Scientist: The target is a DUF3885 domain-containing protein from Cytophagales, possibly just one domain of it: MTVYPSKEWNKAQLKQHLIVIDHHLHEAAFNRNAPYTNVTQSLFIELLSLEGDLLQQAEQAGKRIDFLDEVGSNGKIQDITSLIYSMRQSVYNFNANRHTHENITVLVPDLNHFYGAGNGYFPNGLFFVCDHEDELAFFVGQDRIYFYRHLVRAFNEARTYLLATLNEQ

The starting design is a 66-residue minibinder: MDIRKRLRELFKNDPEEFRQVVREYGQKELEAERNGSGSLSEESEEILEELREIFKEDGLKFVLNV

Predicted complex (target, then binder):
Amino acid sequence: MTVYPSKEWNKAQLKQHLIVIDHHLHEAAFNRNAPYTNVTQSLFIELLSLEGDLLQQAEQAGKRIDFLDEVGSNGKIQDITSLIYSMRQSVYNFNANRHTHENITVLVPDLNHFYGAGNGYFPNGLFFVCDHEDELAFFVGQDRIYFYRHLVRAFNEARTYLLATLNEQ
Amino acid sequence: MDIRKRLRELFKNDPEEFRQVVREYGQKELEAERNGSGSLSEESEEILEELREIFKEDGLKFVLNV
């Protein structure tokens, strides 16, 4: 996976990005009883991009967010940071292929979700396992990411490090 | 050979081929749902019904995200 370096954020930029991500994480669309809609999907895609940028800032500043709890390894994915980068790239590649193949009937996005515990199949043939009754899982292709255990945790860890780092400057 | 019997043999003995059948017919069902007026062939409806029966018997979910 290719991740291009970006300029380090100053304190004001960091705070602005943290506010936007925090707002996304509290959207009612991600609540237990919320219907899943195109808005929910768009918010998830935007969240992947925003958290990817935040994790890149944390890594450039000296702390890669690298926890592995329930992060599926497949040779390319080694921690939560590589999972988020990989999922963001997969969504980007789908959008690029969609623009290239506009005359093709449908390029069905390989995005799925499941709230709760259970196992089974999505219509793309993916066998899935979700382990937690109070958890929202998103799938991009075969890659699974948990909303609370992964996205919220990664945000909190990066925010804590970056705020501490910039306050020391 | 009975299509239902073949599907159950795939489920038991050839998980990769079974996943390909789920993909083929799951995509057909998804497209029919999205178009609102699409119809499935008699063969496709029979296959999807047997898949749902297999999943129900084994406590597996079939999640159609539209």
């Amino acid at each position: 996976m290719t991740v291009y370096p970006s300029k380090e954020w100053n304190k004001a930029q960091l705070k602005q990005h943290l506010i936007v991500i925090d707002h996304h994480l509290h959207e009612a669309a991600f609540n237990r009883n919320a219907p899943y809609t195109n808005v929910t999907q768009s918010l998830f895609i935007e969240l992947l991009s925003l958290e990817g940028d935040l994790l890149q800032q944390a890594e450039q500043a000296g702390k890669r967010i690298d926890f592995l709890d329930e992060v599926g390894s497949n040779g390319k994915i080694q921690d939560i940071t590589s999972l988020i980068y990989s999922m963001r790239q997969s969504v980007y590649n789908f959008n690029a292929n969609r623009h290239t193949h506009e005359n093709i009937t449908v390029l069905v996005p390989d995005l799925n979700h499941f709230y709760g515990a259970g196992n089974g199949y999505f219509p793309n043939g993916l066998f899935f396992v979700c382990d937690h009754e109070d958890e929202l899982a998103f799938f991009v292709g075969q890659d699974r990411i948990y909303f609370y255990r992964h996205l919220v945790r990664a945000f909190n860890e990066a925010r804590t490090y970056l705020l501490a780092t910039l306050n020391e400057q | 050979m009975d299509i239902r019997k073949r599907l159950r043999e795939l489920f038991k003995n050839d998980p990769e081929e079974f996943r390909q059948v789920v993909r083929e017919y799951g995509q057909k069902e998804l497209e029919a749902e999205r178009n609102g007026s699409g119809s499935l062939s008699e063969e496709s409806e029979e296959i999807l019904e047997e898949l749902r029966e297999i999943f129900k018997e084994d406590g597996l979910k079939f999640v159609l995200n539209v």

How does it sit?

Colleague: The structures and the changes in binding are all computed, and none is measured. The binder's strand, K61 to V63, forms backbone hydrogen bonds with target N119 and Y121, while V63 rests against target F114, F122 and F128. Binder F18, V22, F55 and F62 gather around target Y121. From the second helix, R23 and Q27 hydrogen-bond to the backbone of target N124 and P123, respectively, and in the tail, N65 bonds to the backbone of target H113.

Scientist: The first trial is Q27→L, replacing the glutamine that bonds to target P123. What happens?

Colleague: It is predicted to strengthen binding and is carried forward. Leucine gives up the hydrogen bond and lies against target P109, while binder N65 gains contact with target Y36. A nonpolar side chain probably suits the proline ring better than an exposed amide does.

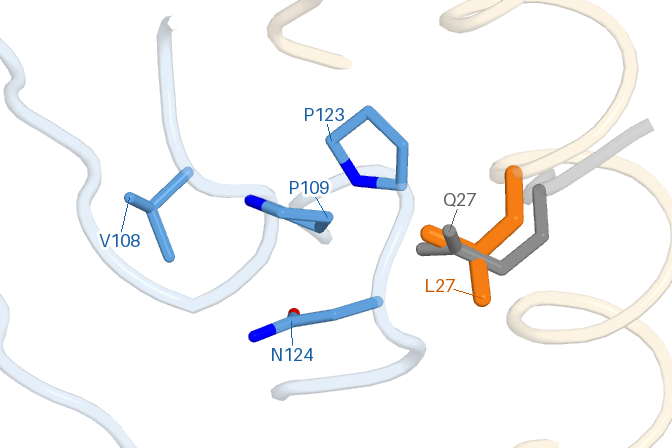
Q27→L near target P109, P123 and N124, with the old side chain gray, the new one orange and target residues blue. In every panel, a dashed line is a polar contact in that particular model; the text goes by what most predictions agree on, which may be fewer bonds.

Scientist: Next is R23→D/F62→W. In the best design so far, R23 forms a salt bridge with target D110 besides its bond to N124, and F62 touches target Y121 and P123.

Colleague: The pair is predicted to weaken binding sharply, leaving no reliable placement for the binder. Aspartate could repel D110, and tryptophan could crowd the space beside Y121. Either might be responsible.

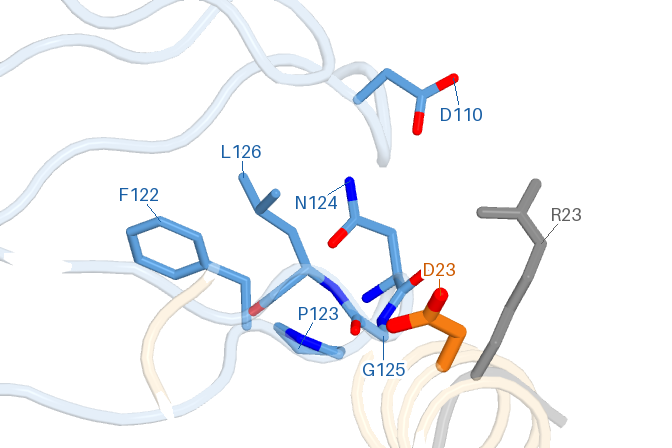
R23→D near target D110 and N124, with the variant overlaid on the earlier pose.

Scientist: What about P15→I/R34→E? Binder P15 has no consistent contact with the target, and R34 leans on target L107.

Colleague: Predicted binding is much weaker, and the binding position becomes uncertain. Glutamate shortens the side chain beside L107 and reverses its charge, while losing proline might alter the start of the helix. The contacts don't settle the cause.

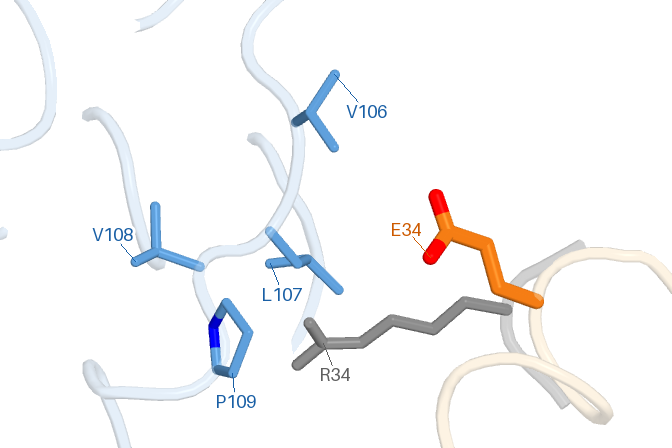
R34→E near target L107 and P109, with the variant overlaid on the earlier pose.

Scientist: And G26→M alone? That glycine in the binder's second helix just grazes target P123.

Colleague: This is predicted to weaken binding greatly, with no dependable model of the complex. Glycine's value may be the room it leaves: without a side chain, the helix can approach P123 closely, whereas methionine would probably push it away.

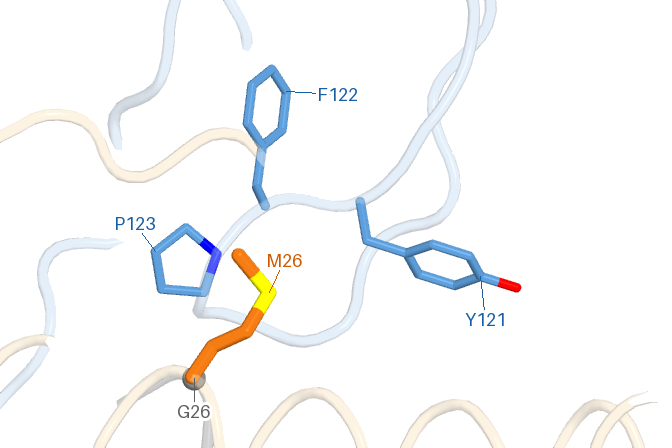
G26→M beside target Y121, F122 and P123.

Scientist: Now G26→M/V63→P combines that position near P123 with the valine that bonds to target Y121 and touches F114, F122 and F128.

Colleague: Binding is predicted to weaken severely, and the binder finds no clear seat. Proline lacks the backbone NH used in strand pairing, but G26→M gives such a loss by itself, so proline's share is unknown.

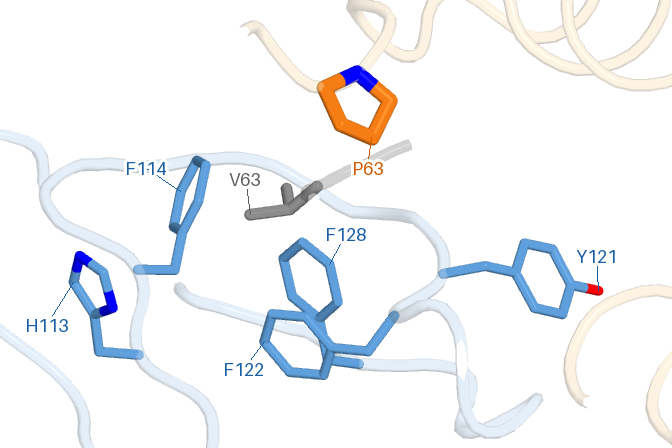
V63→P among target F114, Y121, F122 and F128, with the variant overlaid on the earlier pose.

Scientist: How does R23→N/L27→I fare? R23 reaches target D110 and N124, and L27 sits against P109.

Colleague: Together they are predicted to weaken binding by a wide margin, and the docking is unreliable. Asparagine is shorter than arginine and cannot form a salt bridge. Isoleucine branches close to the backbone and may meet P109 differently from leucine. The two effects can't be separated.

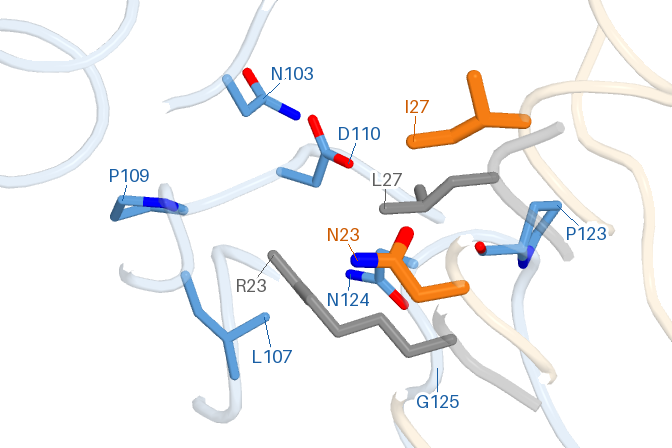
R23→N/L27→I near target P109, D110, P123 and N124.

Scientist: Then comes L27→V/F55→R, changing the leucine against target P109 and the third-helix phenylalanine against target Y121.

Colleague: The prediction is far weaker binding, without a trustworthy arrangement of the chains. Valine may fall short of P109, and arginine brings a charge into the nonpolar cluster around Y121. Either could contribute.

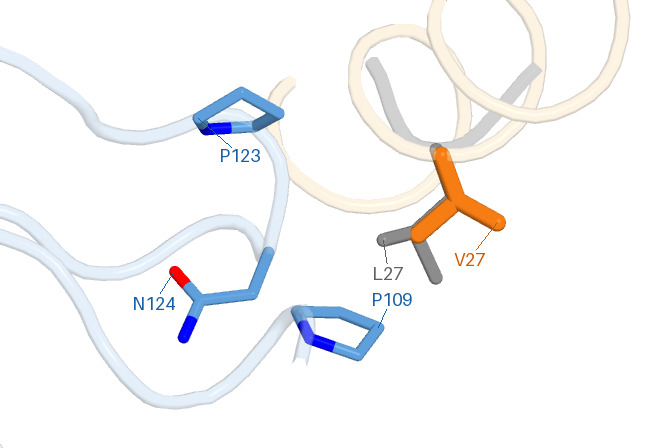
L27→V near target P109, P123 and N124, with the variant overlaid on the earlier pose.

Scientist: What does K61→S do? The lysine lies along target F114, N119 and F128, and its backbone pairs with N119 and Y121.

Colleague: On its own, it is predicted to weaken binding drastically, and the binder's placement is in doubt. Serine could still make the backbone bonds, which points to the side chain. Lysine's long carbon stretch probably covers aromatic surface that serine cannot reach.

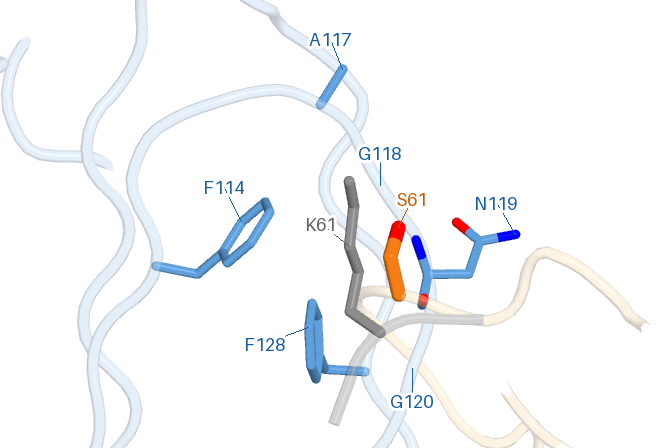
K61→S near target F114, N119 and F128, with the variant overlaid on the earlier pose.

Scientist: Consider R23→T/N65→Q. R23 engages target D110 and N124, while N65 touches target Y36 and hydrogen-bonds to H113.

Colleague: A large weakening of binding is predicted, with no settled position on the target. Threonine lacks arginine's reach and charge, and glutamine's extra carbon could move the amide away from H113. This trial doesn't tell which matters more.

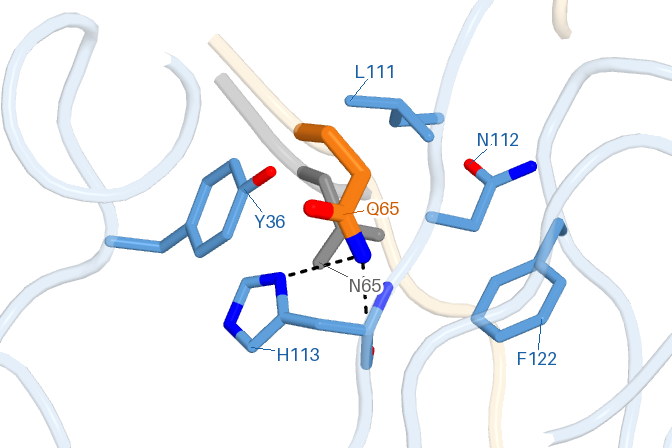
N65→Q near target Y36, N112 and H113.

Scientist: And K61→V, at the lysine lying over target F114, N119 and F128?

Colleague: Valine is also predicted to weaken binding heavily, and gives no credible docking. It is nonpolar and usually comfortable in strands, so those properties seem insufficient. Like serine, it lacks lysine's length and positive charge, and either could matter.

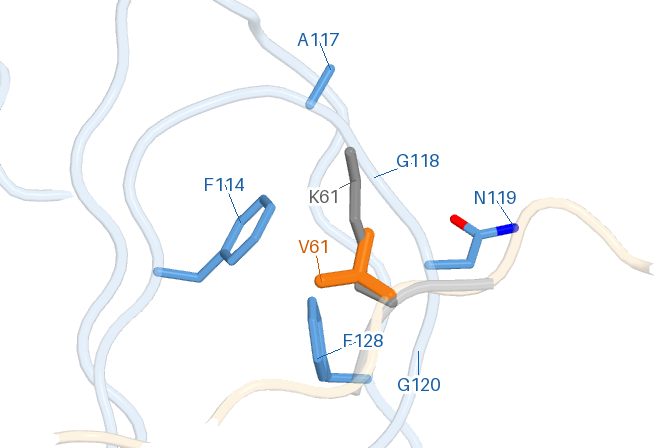
K61→V near target F114, N119 and F128.

Scientist: Next is V63→M/V66→W. V63 sits against target F114, F122 and F128, and the terminal V66 only brushes target Y36.

Colleague: These are predicted to weaken binding substantially, leaving the interface unresolved. Both add bulk. Methionine may fit the aromatic patch less neatly than valine, or tryptophan may displace the tail.

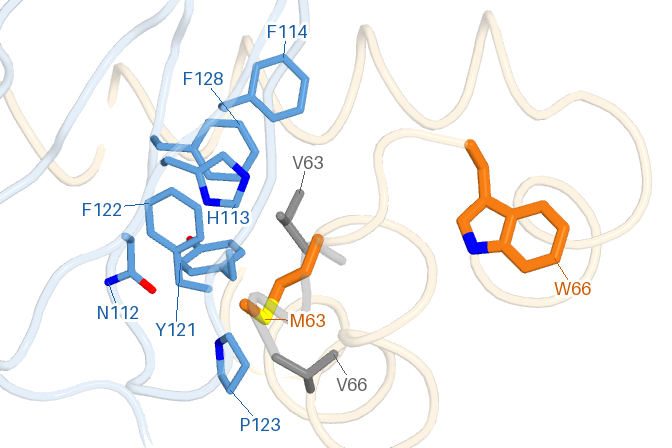
V63→M/V66→W near target H113, F114, F122 and F128.

Scientist: What about V22→I/I54→V? Binder V22 touches target Y121 and G125, and I54, in the third helix, has no lasting target contact.

Colleague: The pair is predicted to strengthen binding, and both join L27 in the best design so far. I22 keeps the same partners, and V54 still makes no regular contact. Elsewhere, binder V63 picks up target Y36, while N65 leaves Y36, touches target N112 and hydrogen-bonds to Q41. Isoleucine's extra carbon may fill the space by Y121, or V54 may adjust how the helices fit together. Neither can take the credit alone.

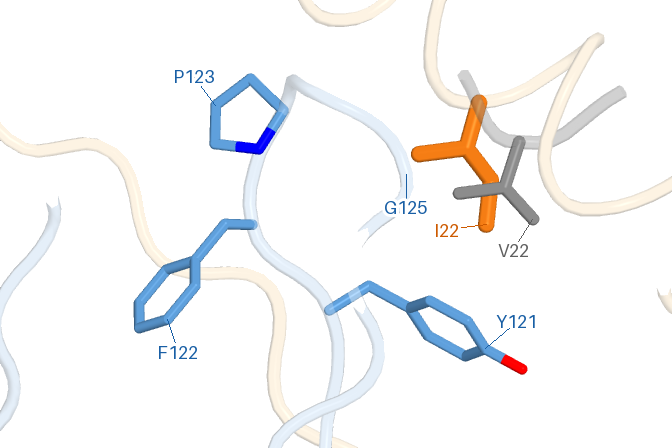
V22→I beside target Y121 and G125.

Scientist: On this updated design, what does K61→V do? The lysine now touches target F114 and G118, with its backbone still paired to N119 and Y121.

Colleague: It is again predicted to weaken binding greatly, and no pose can be trusted. F114 is lysine's partner in both backgrounds, which fits the idea that a long side chain is needed to cover it.

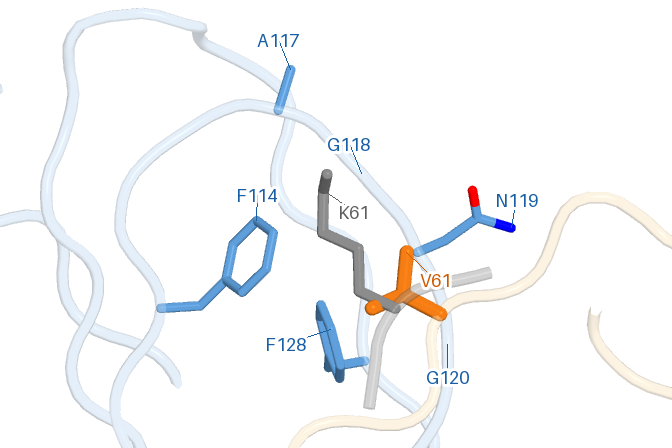
K61→V near target F114, G118 and N119.

Scientist: Take P15→I/G26→M. P15 still has no regular partner on the target, and G26 lightly touches P123.

Colleague: Binding is predicted to weaken steeply, with the binder's location uncertain. Crowding at P123 could account for this, so it says little about P15→I.

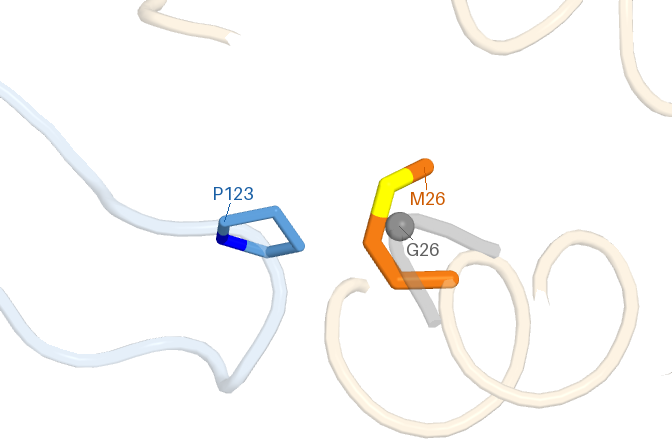
G26→M beside target P123, with the variant overlaid on the earlier pose.

Scientist: How about D14→N/G26→M? D14 is in a binder loop without consistent target contact, and G26 skims P123.

Colleague: Much weaker binding is predicted here too, without a well-defined complex. Removing the loop's negative charge doesn't offset the methionine, and its separate effect is unknown.

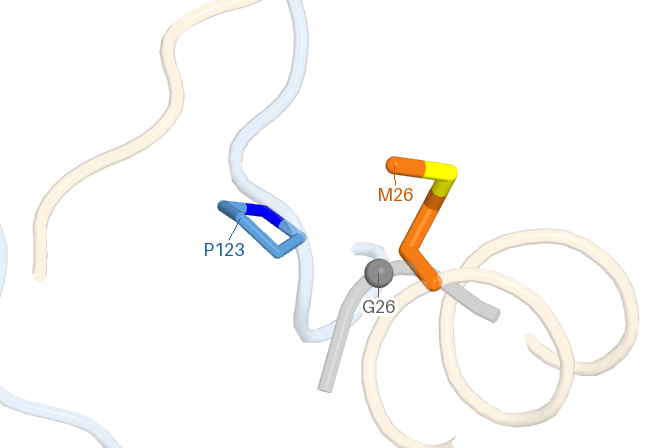
G26→M next to target P123.

Scientist: Then there is E31→V/V63→E. E31, in the second helix, keeps no stable target contact, while V63 touches target Y36, F114, F122 and F128 and bonds to Y121.

Colleague: The combination is predicted to weaken binding severely, and no convincing placement emerges. Burying glutamate among aromatic rings is a likely cost, though valine at 31 could also make the helix less stable.

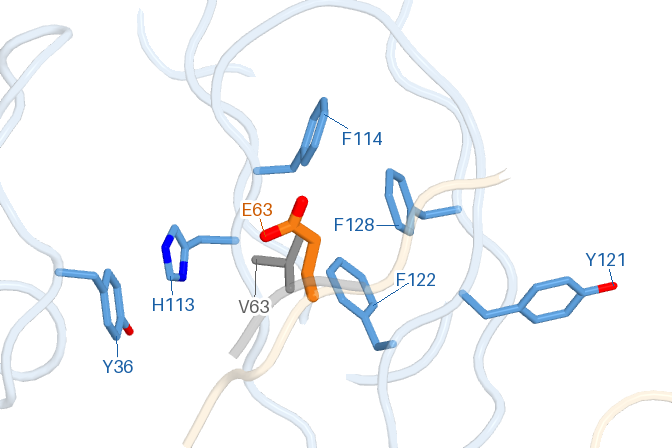
V63→E among target Y36, F114, F122 and F128.

Scientist: And G26→M alone on this design, at the glycine just meeting target P123?

Colleague: The substitution is predicted to weaken binding sharply, again leaving the pose in doubt. The same result in both backgrounds supports the inference that this position has little room.

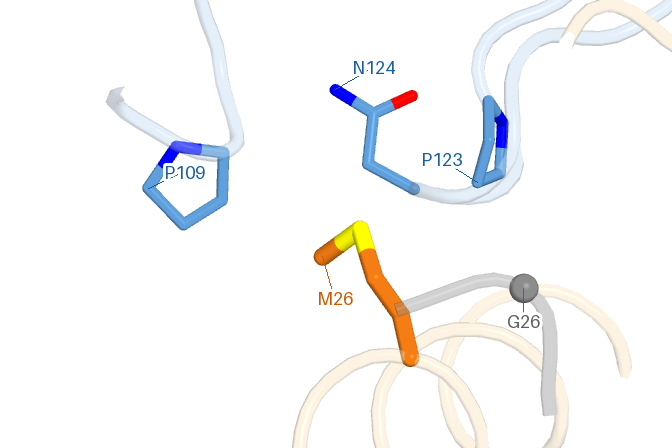
G26→M near target P109, P123 and N124.

Scientist: Which design is best overall?

Colleague: The one carrying V22→I/Q27→L/I54→V. It has a confidently modelled interface and is predicted to bind far more strongly than the start: MDIRKRLRELFKNDPEEFRQVIREYGLKELEAERNGSGSLSEESEEILEELREVFKEDGLKFVLNV

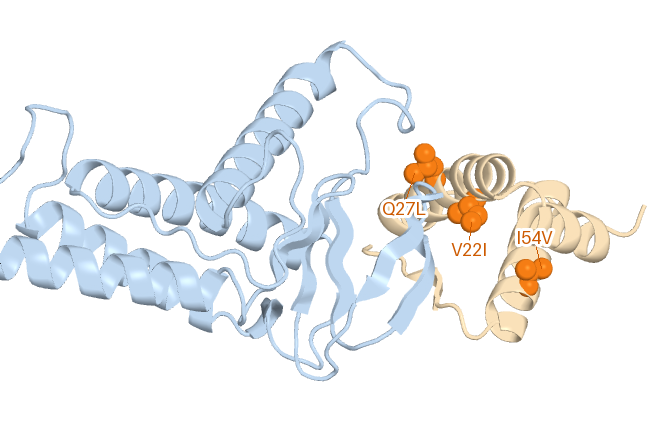
The final complex, with the target pale blue, the binder pale orange and the side chains that differ from the start as orange spheres.

Scientist: So what does this target want from a binder?

Colleague: The predictions favor a strand paired with target N119 and Y121, carrying a long lysine at 61 over F114 and a compact nonpolar valine at 63 against Y36, F114, F122 and F128. They favor enclosing target Y121 with binder F18, I22, F55 and F62, and covering P123 with L27, L30, F62 and L64, with L27 also reaching P109. At the edges, the favored design has R23 bonding to target N124, N65 to Q41 and H113, and the backbone of V66 to Y36.

The clearest things to avoid are a bulky residue like methionine in place of G26 and a short one in place of K61. Shortening R23, putting charge at 55 or 63, and placing proline in the strand also look unfavorable, but those substitutions appear only in pairs, so the evidence is less direct.